# Shaping a minibinder against a PRC-barrel domain

A phenylalanine sits on an edge strand of the target, a PRC-barrel domain-containing protein from Methanocorpusculaceae. An 85-residue minibinder pairs with that strand and gathers hydrophobic side chains around the ring. Nothing here was made or assayed, so every structure and binding effect is a prediction.

Target sequence: MQSEQFTHNIRRKRVMSTDGKIIGQIKNVTFDAPTGQLRALVIRPDAGFDTTGYKLENDAITLPFEAVKDITDFIVVDRYMLR

Starting binder: SPWAGLLDILLGYAETGPPAPKGGKEVRANFDEEEDGPEFENITLAELKTSLEAMLAFFRKQDSKIAKKYAKLLEAMIAEVEAAQ

In silico complex, binder last:
Amino acid sequence: MQSEQFTHNIRRKRVMSTDGKIIGQIKNVTFDAPTGQLRALVIRPDAGFDTTGYKLENDAITLPFEAVKDITDFIVVDRYMLR
Amino acid sequence: SPWAGLLDILLGYAETGPPAPKGGKEVRANFDEEEDGPEFENITLAELKTSLEAMLAFFRKQDSKIAKKYAKLLEAMIAEVEAAQ
């Protein structure tokens, strides 16, 4: 068993919620210079994802890095960690 | 390109690395529409190099195959930044 879940191009790695819903794909991230510490994920939602109640900026949802709960074949996030 | 692995590195560092200091500078890595890696915003080459070196130092202390893979990617990224300076 290798780290095959880390060999995928991240632009192709999907984002899913802890409640089992597929959200979309990473558009960009923000991080701290000079430390390299991740701050936020910016996710482009799939057409089938219900974005009601989300603040969309340039057609994307922003979640803090603390929302990431697991990294498997998906980036697994708590989609309610918005504030 | 080593930059294709940058997001995995950032996520791994966030999961296991030190917390960000207060009052830092927020920068953006755009993965959208990029074939060979991210486009960076709001960062100088010196700042980017410093960030990569911090992550490299962290992963060099790890004793795992994935940390060694990340360290090699980070070394290649740093070399590219140095060449561009």

The binder's first strand runs along the target's Lys27 to Phe31. Its first helix covers a hydrophobic patch that includes the target's Leu38, Phe65, Ile71 and Ile75, and its second helix meets the target's loop at Pro34. Each variant changes the incumbent, the best design so far, and is judged against it.

## Leu7Phe and Glu26Arg

Together, Leu7Phe and Glu26Arg are predicted to weaken binding. In the first helix, Phe7 gives up the target's Ile10 and Ile26 and reaches its Ile75, which the binder's Leu11 stops touching. On the strand, Arg26 puts a positive charge beside the target's Arg39. Either crowding or repulsion could be responsible.

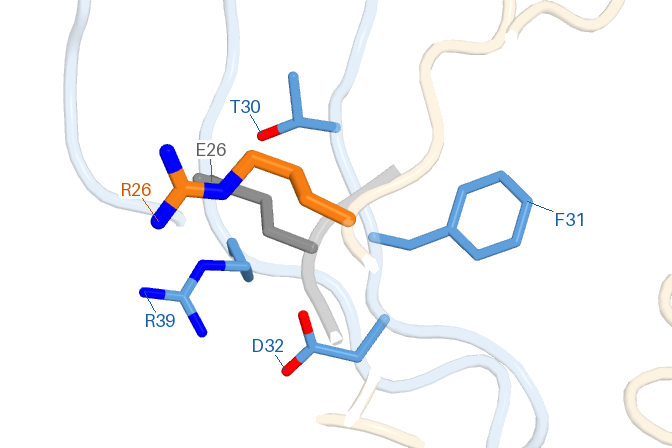
Glu26Arg near the target's Thr30, Phe31, Asp32 and Arg39, with the old side chain gray, the new one orange and target residues blue. These views use one predicted model apiece and draw its polar contacts as dashes; the text goes by what most predictions agree on, which may be fewer bonds.

## Glu15Thr

Glu15Thr is predicted to strengthen binding and is carried forward. The glutamate, in the first helix, has no lasting contact with the target, while threonine just grazes the target's Ile71. A small, uncharged residue may suit the rim of the hydrophobic patch, though the contacts explain little, and some packing elsewhere is lost.

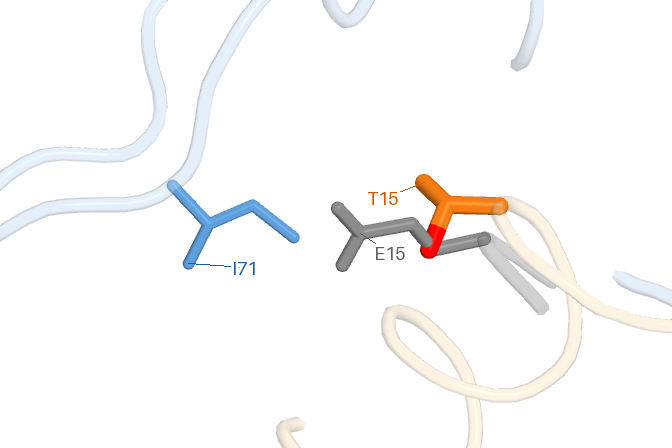
Glu15Thr beside the target's Ile71.

## Tyr13Phe and Phe40Tyr

The pair Tyr13Phe and Phe40Tyr is predicted to weaken binding sharply. Phe13, in the first helix, still rests on the target's Gly36 and Gln37 but lacks the hydroxyl that bonded to its Thr35 backbone. Tyr40, on the second strand, stays against the target's Phe31 and adds a polar group. The binder's Asp32 also loses its bonds to the target's Lys27 and Arg44. Neither swap can be singled out.

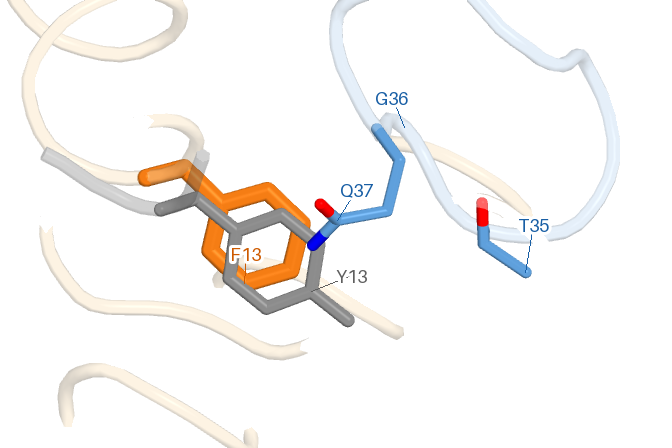
Tyr13Phe with the target's Thr35, Gly36 and Gln37.

## Val27Ile

Lengthening a first-strand side chain with Val27Ile is predicted to weaken binding. Isoleucine keeps valine's backbone bond and packing with the target's Phe31 and also reaches its Ala33. An extra contact need not help, and space beside the ring may be tight.

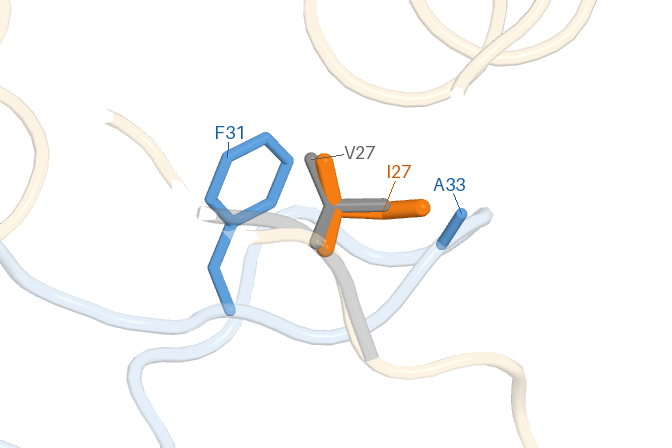
Val27Ile next to the target's Phe31 and Ala33.

## Asp32Lys

Predicted binding is essentially unchanged by Asp32Lys, so the incumbent stays. This loop aspartate has a backbone bond to the target's Lys27 and a salt bridge to its Arg44. Lysine drops both and only brushes the target's Arg12, suggesting that these links contribute little overall.

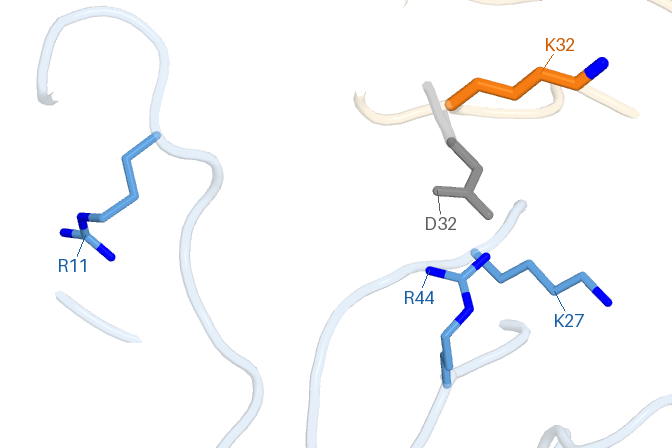
Asp32Lys among the target's Arg11, Lys27 and Arg44.

## Lys25Tyr

Lys25Tyr, in the loop before the first strand, is predicted to weaken binding. Tyrosine preserves lysine's backbone bonds to the target's Asp32 and Ala33 and adds packing on the latter. The contacts do not explain the loss, although removing a positive charge near the target's aspartate might.

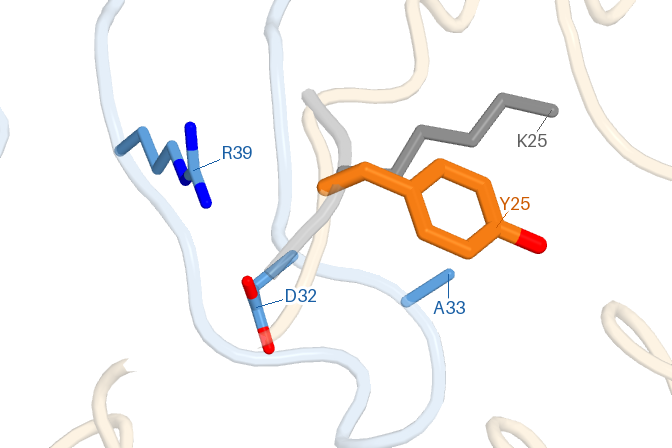
Lys25Tyr near the target's Asp32, Ala33 and Arg39.

## Lys25Val

At the same position, Lys25Val is also predicted to weaken binding. Valine holds the backbone bond to the target's Ala33 but loses the one to its Asp32. Both replacements give up lysine's charge and flexibility, either of which could matter here.

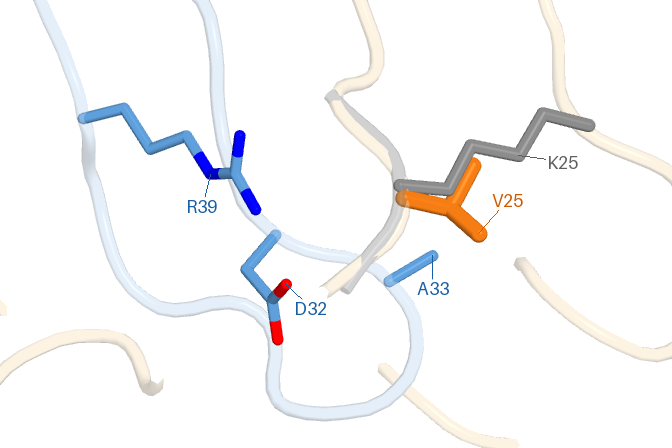
Lys25Val with the target's Asp32, Ala33 and Arg39.

## Asn30Ser

Asn30Ser makes no appreciable difference to predicted binding and is set aside. The strand's asparagine hydrogen-bonds to the target's Asn28, whereas the shorter serine only skims that residue and the target's Lys27. The binder's Asp32 again loses its bonds, so this end of the pairing seems forgiving.

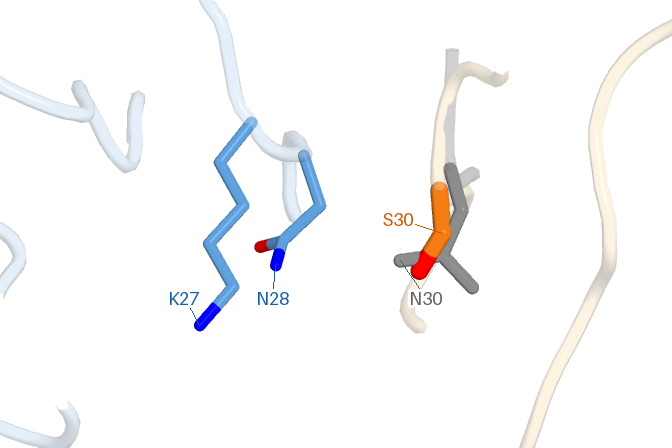
Asn30Ser facing the target's Lys27 and Asn28.

## Val27Ala

Trimming the strand with Val27Ala is predicted to strengthen binding, giving a new incumbent. Alanine retains the backbone bond and packing with the target's Phe31. The binder's Ile43 now reaches the target's Ala33, and its Glu26 trades a hydrogen bond to the target's Thr30 for a salt bridge with Arg39. Given the isoleucine result, less bulk probably lets the surfaces settle together.

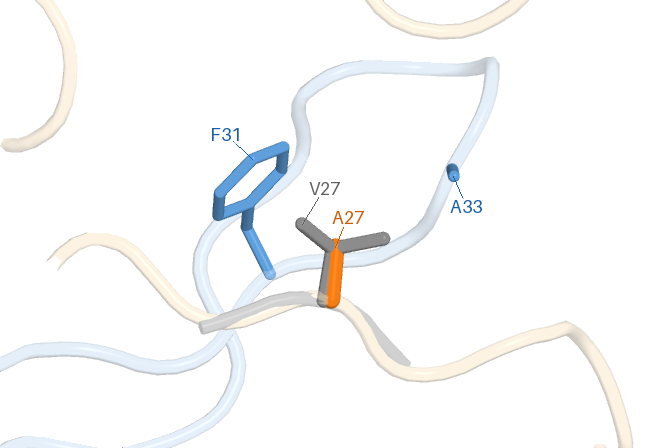
Val27Ala against the target's Phe31 and Ala33.

## Glu26Asp and Glu35Asp

Combining Glu26Asp with Glu35Asp is predicted to weaken binding severely. Beforehand, the strand's Glu26 pairs with the target's Arg39, and the loop's Glu35 has a backbone hydrogen bond with its Arg11. Aspartate keeps the charge with a shorter reach, but the variant cannot be placed reliably on the target, so the cause remains open.

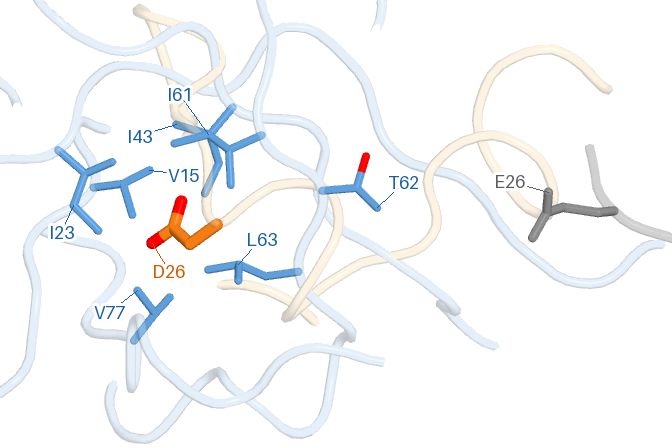
Glu26Asp, with the variant overlaid on the earlier design's pose and the target's Val15, Ile23, Ile43, Ile61, Thr62, Leu63 and Val77 drawn.

## Leu10Met and Tyr13His

Leu10Met and Tyr13His, both in the first helix, are jointly predicted to strengthen binding, and both are kept. Where leucine made only glancing contact, the flexible methionine lies against the target's Val29, Phe31 and Leu38. His13 stays on the target's Gln37 but leaves its Gly36. Better filling of the hydrophobic surface is plausible, though the credit cannot be divided.

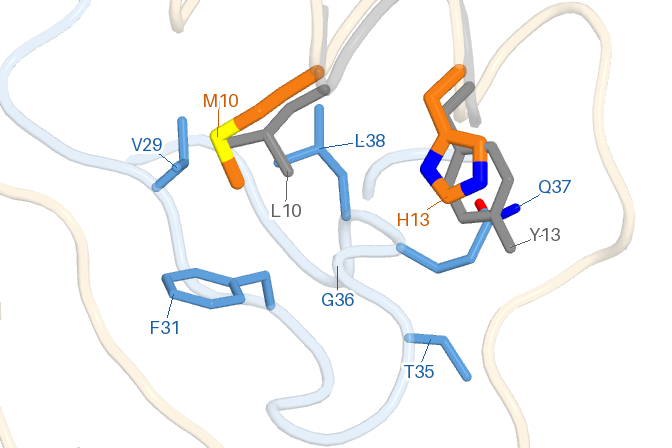
Leu10Met and Tyr13His with the target's Val29, Phe31, Thr35, Gly36, Gln37 and Leu38.

## Ala27Val

Restoring valine through Ala27Val is predicted to weaken binding, so alanine remains. Valine keeps the contacts with the target's Phe31 and touches its Ala33, which the binder's Ile43 no longer reaches. The salt bridge from the binder's Glu26 also disappears. This mirrors the earlier trimming and supports a preference for a small residue.

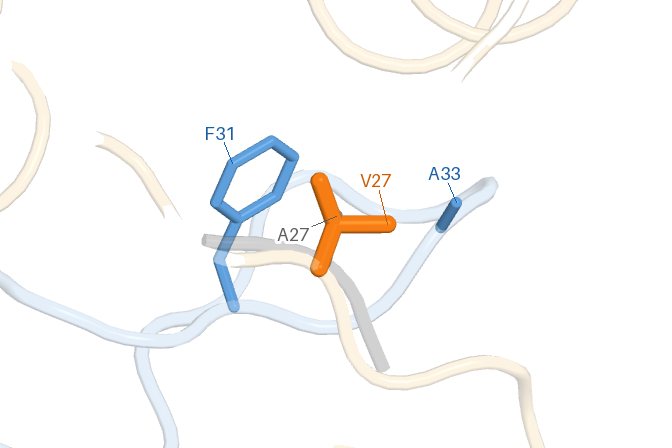
Ala27Val beside the target's Phe31 and Ala33.

## Ala4Leu

With Ala4Leu, predicted binding holds about level, and the incumbent stands. Alanine, early in the first helix, rests against the target's Arg11, while leucine finds no stable partner. Added hydrophobic bulk seems to offer little at this charged margin.

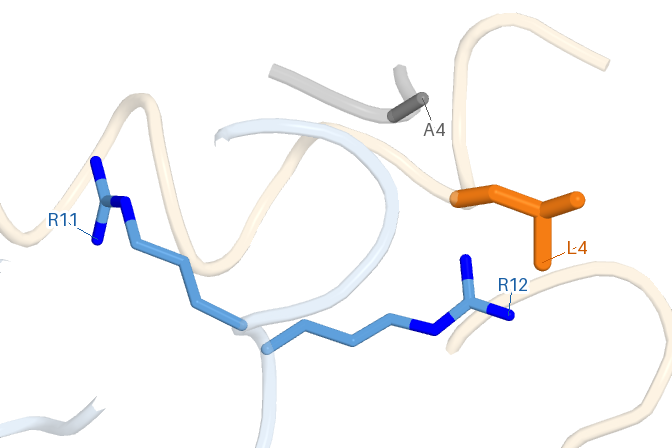
Ala4Leu near the target's Arg11 and Arg12.

## Met10Ala and Thr50Tyr

Met10Ala with Thr50Tyr is predicted to weaken binding greatly. Ala10 keeps the target's Leu38 but loses its Val29 and Phe31, probably leaving a cavity. In the second helix, Tyr50 sits on the target's Pro34 as threonine did, while the binder's Met55 leaves the target's Gly36. The bulky tyrosine may share the blame.

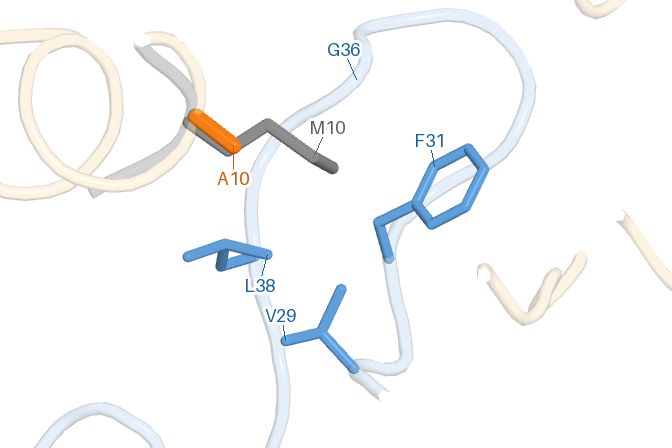
Met10Ala with the target's Val29, Phe31, Gly36 and Leu38.

## Ala14Gly and Gly17Ala

Made together, Ala14Gly and Gly17Ala are predicted to strengthen binding and join the incumbent. Gly14 gives up the helix alanine's packing on the target's Leu38 and Phe65, leaving only light contact. In the following loop, Ala17 gains a backbone hydrogen bond with the target's Gln37, where glycine had no steady partner. The pair may reposition the end of the helix, but neither swap is tried alone.

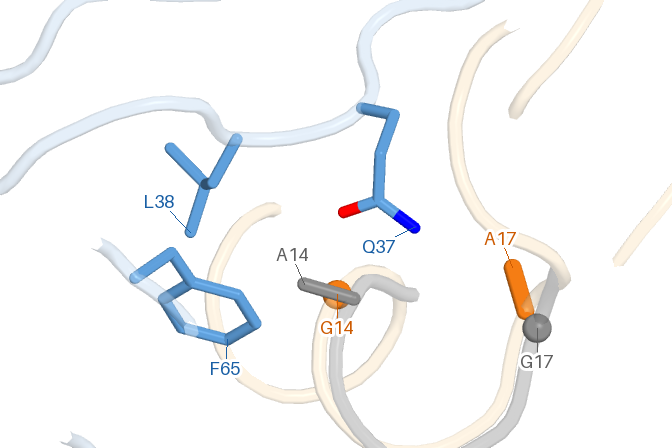
Ala14Gly and Gly17Ala near the target's Gln37, Leu38 and Phe65.

## Glu26Val

Glu26Val leaves predicted binding much as it was and is not adopted. Valine, which suits strands, still lies against the target's Thr30 and Arg39 but cannot form the salt bridge. That bridge therefore looks dispensable, and its loss alone is unlikely to explain the earlier paired swaps at this position.

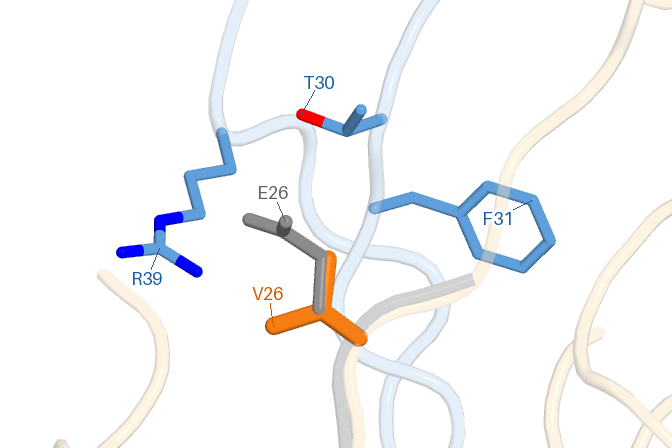
Glu26Val with the target's Thr30, Phe31 and Arg39.

## Leu11Asp

Leu11Asp is predicted to weaken binding by a wide margin. The first-helix leucine nestles against the target's Ile71 and Ile75. Aspartate sits against the target's Phe65 and Ile71 instead, and the binder's Thr15 loses its packing on both. Burying a charge among nonpolar side chains is the likely cost.

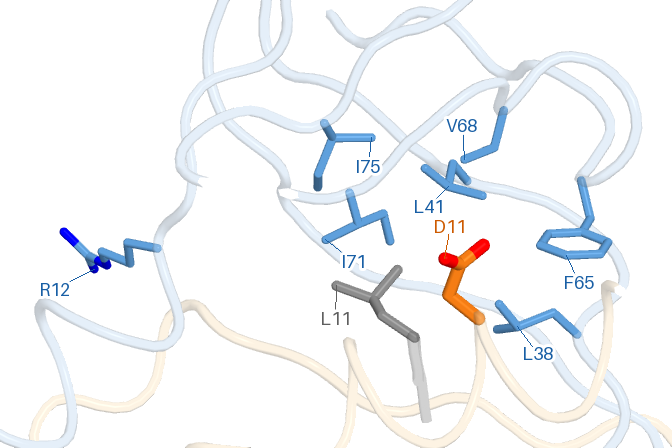
Leu11Asp amid the target's Arg12, Leu38, Leu41, Phe65, Val68, Ile71 and Ile75.

## What this target wants

The best design carries Leu10Met, Tyr13His, Ala14Gly, Glu15Thr, Gly17Ala and Val27Ala. It is predicted to bind far more strongly than the starting design, with a confidently modelled interface.

Final binder: SPWAGLLDIMLGHGTTAPPAPKGGKEARANFDEEEDGPEFENITLAELKTSLEAMLAFFRKQDSKIAKKYAKLLEAMIAEVEAAQ

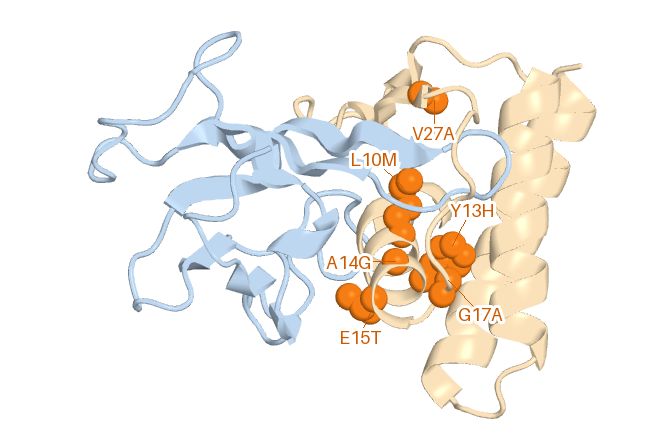
The final complex, with the target pale blue, the binder pale orange and side chains that differ from the start as orange spheres.

The predictions favor a binder that pairs its backbone with the target's edge strand and encloses the target's Phe31. Around that ring, they prefer a small alanine at binder position 27, alongside Met10, Phe40 and Ile43. The target's Ile71 and Ile75 call for a hydrophobic residue at binder position 11, with the small, neutral Thr15 at the rim. Lysine is preferred at binder position 25. Met10 with His13, and Gly14 with Ala17, are supported only as pairs.

Polar side-chain contacts at binder positions 26, 30 and 32 appear individually negotiable, and position 4 gains nothing from leucine. The predictions argue against extra bulk at binder position 27 and, from a paired swap, against hollowing out position 10. They also clearly disfavor an acidic side chain at position 11, against the target's hydrophobic patch.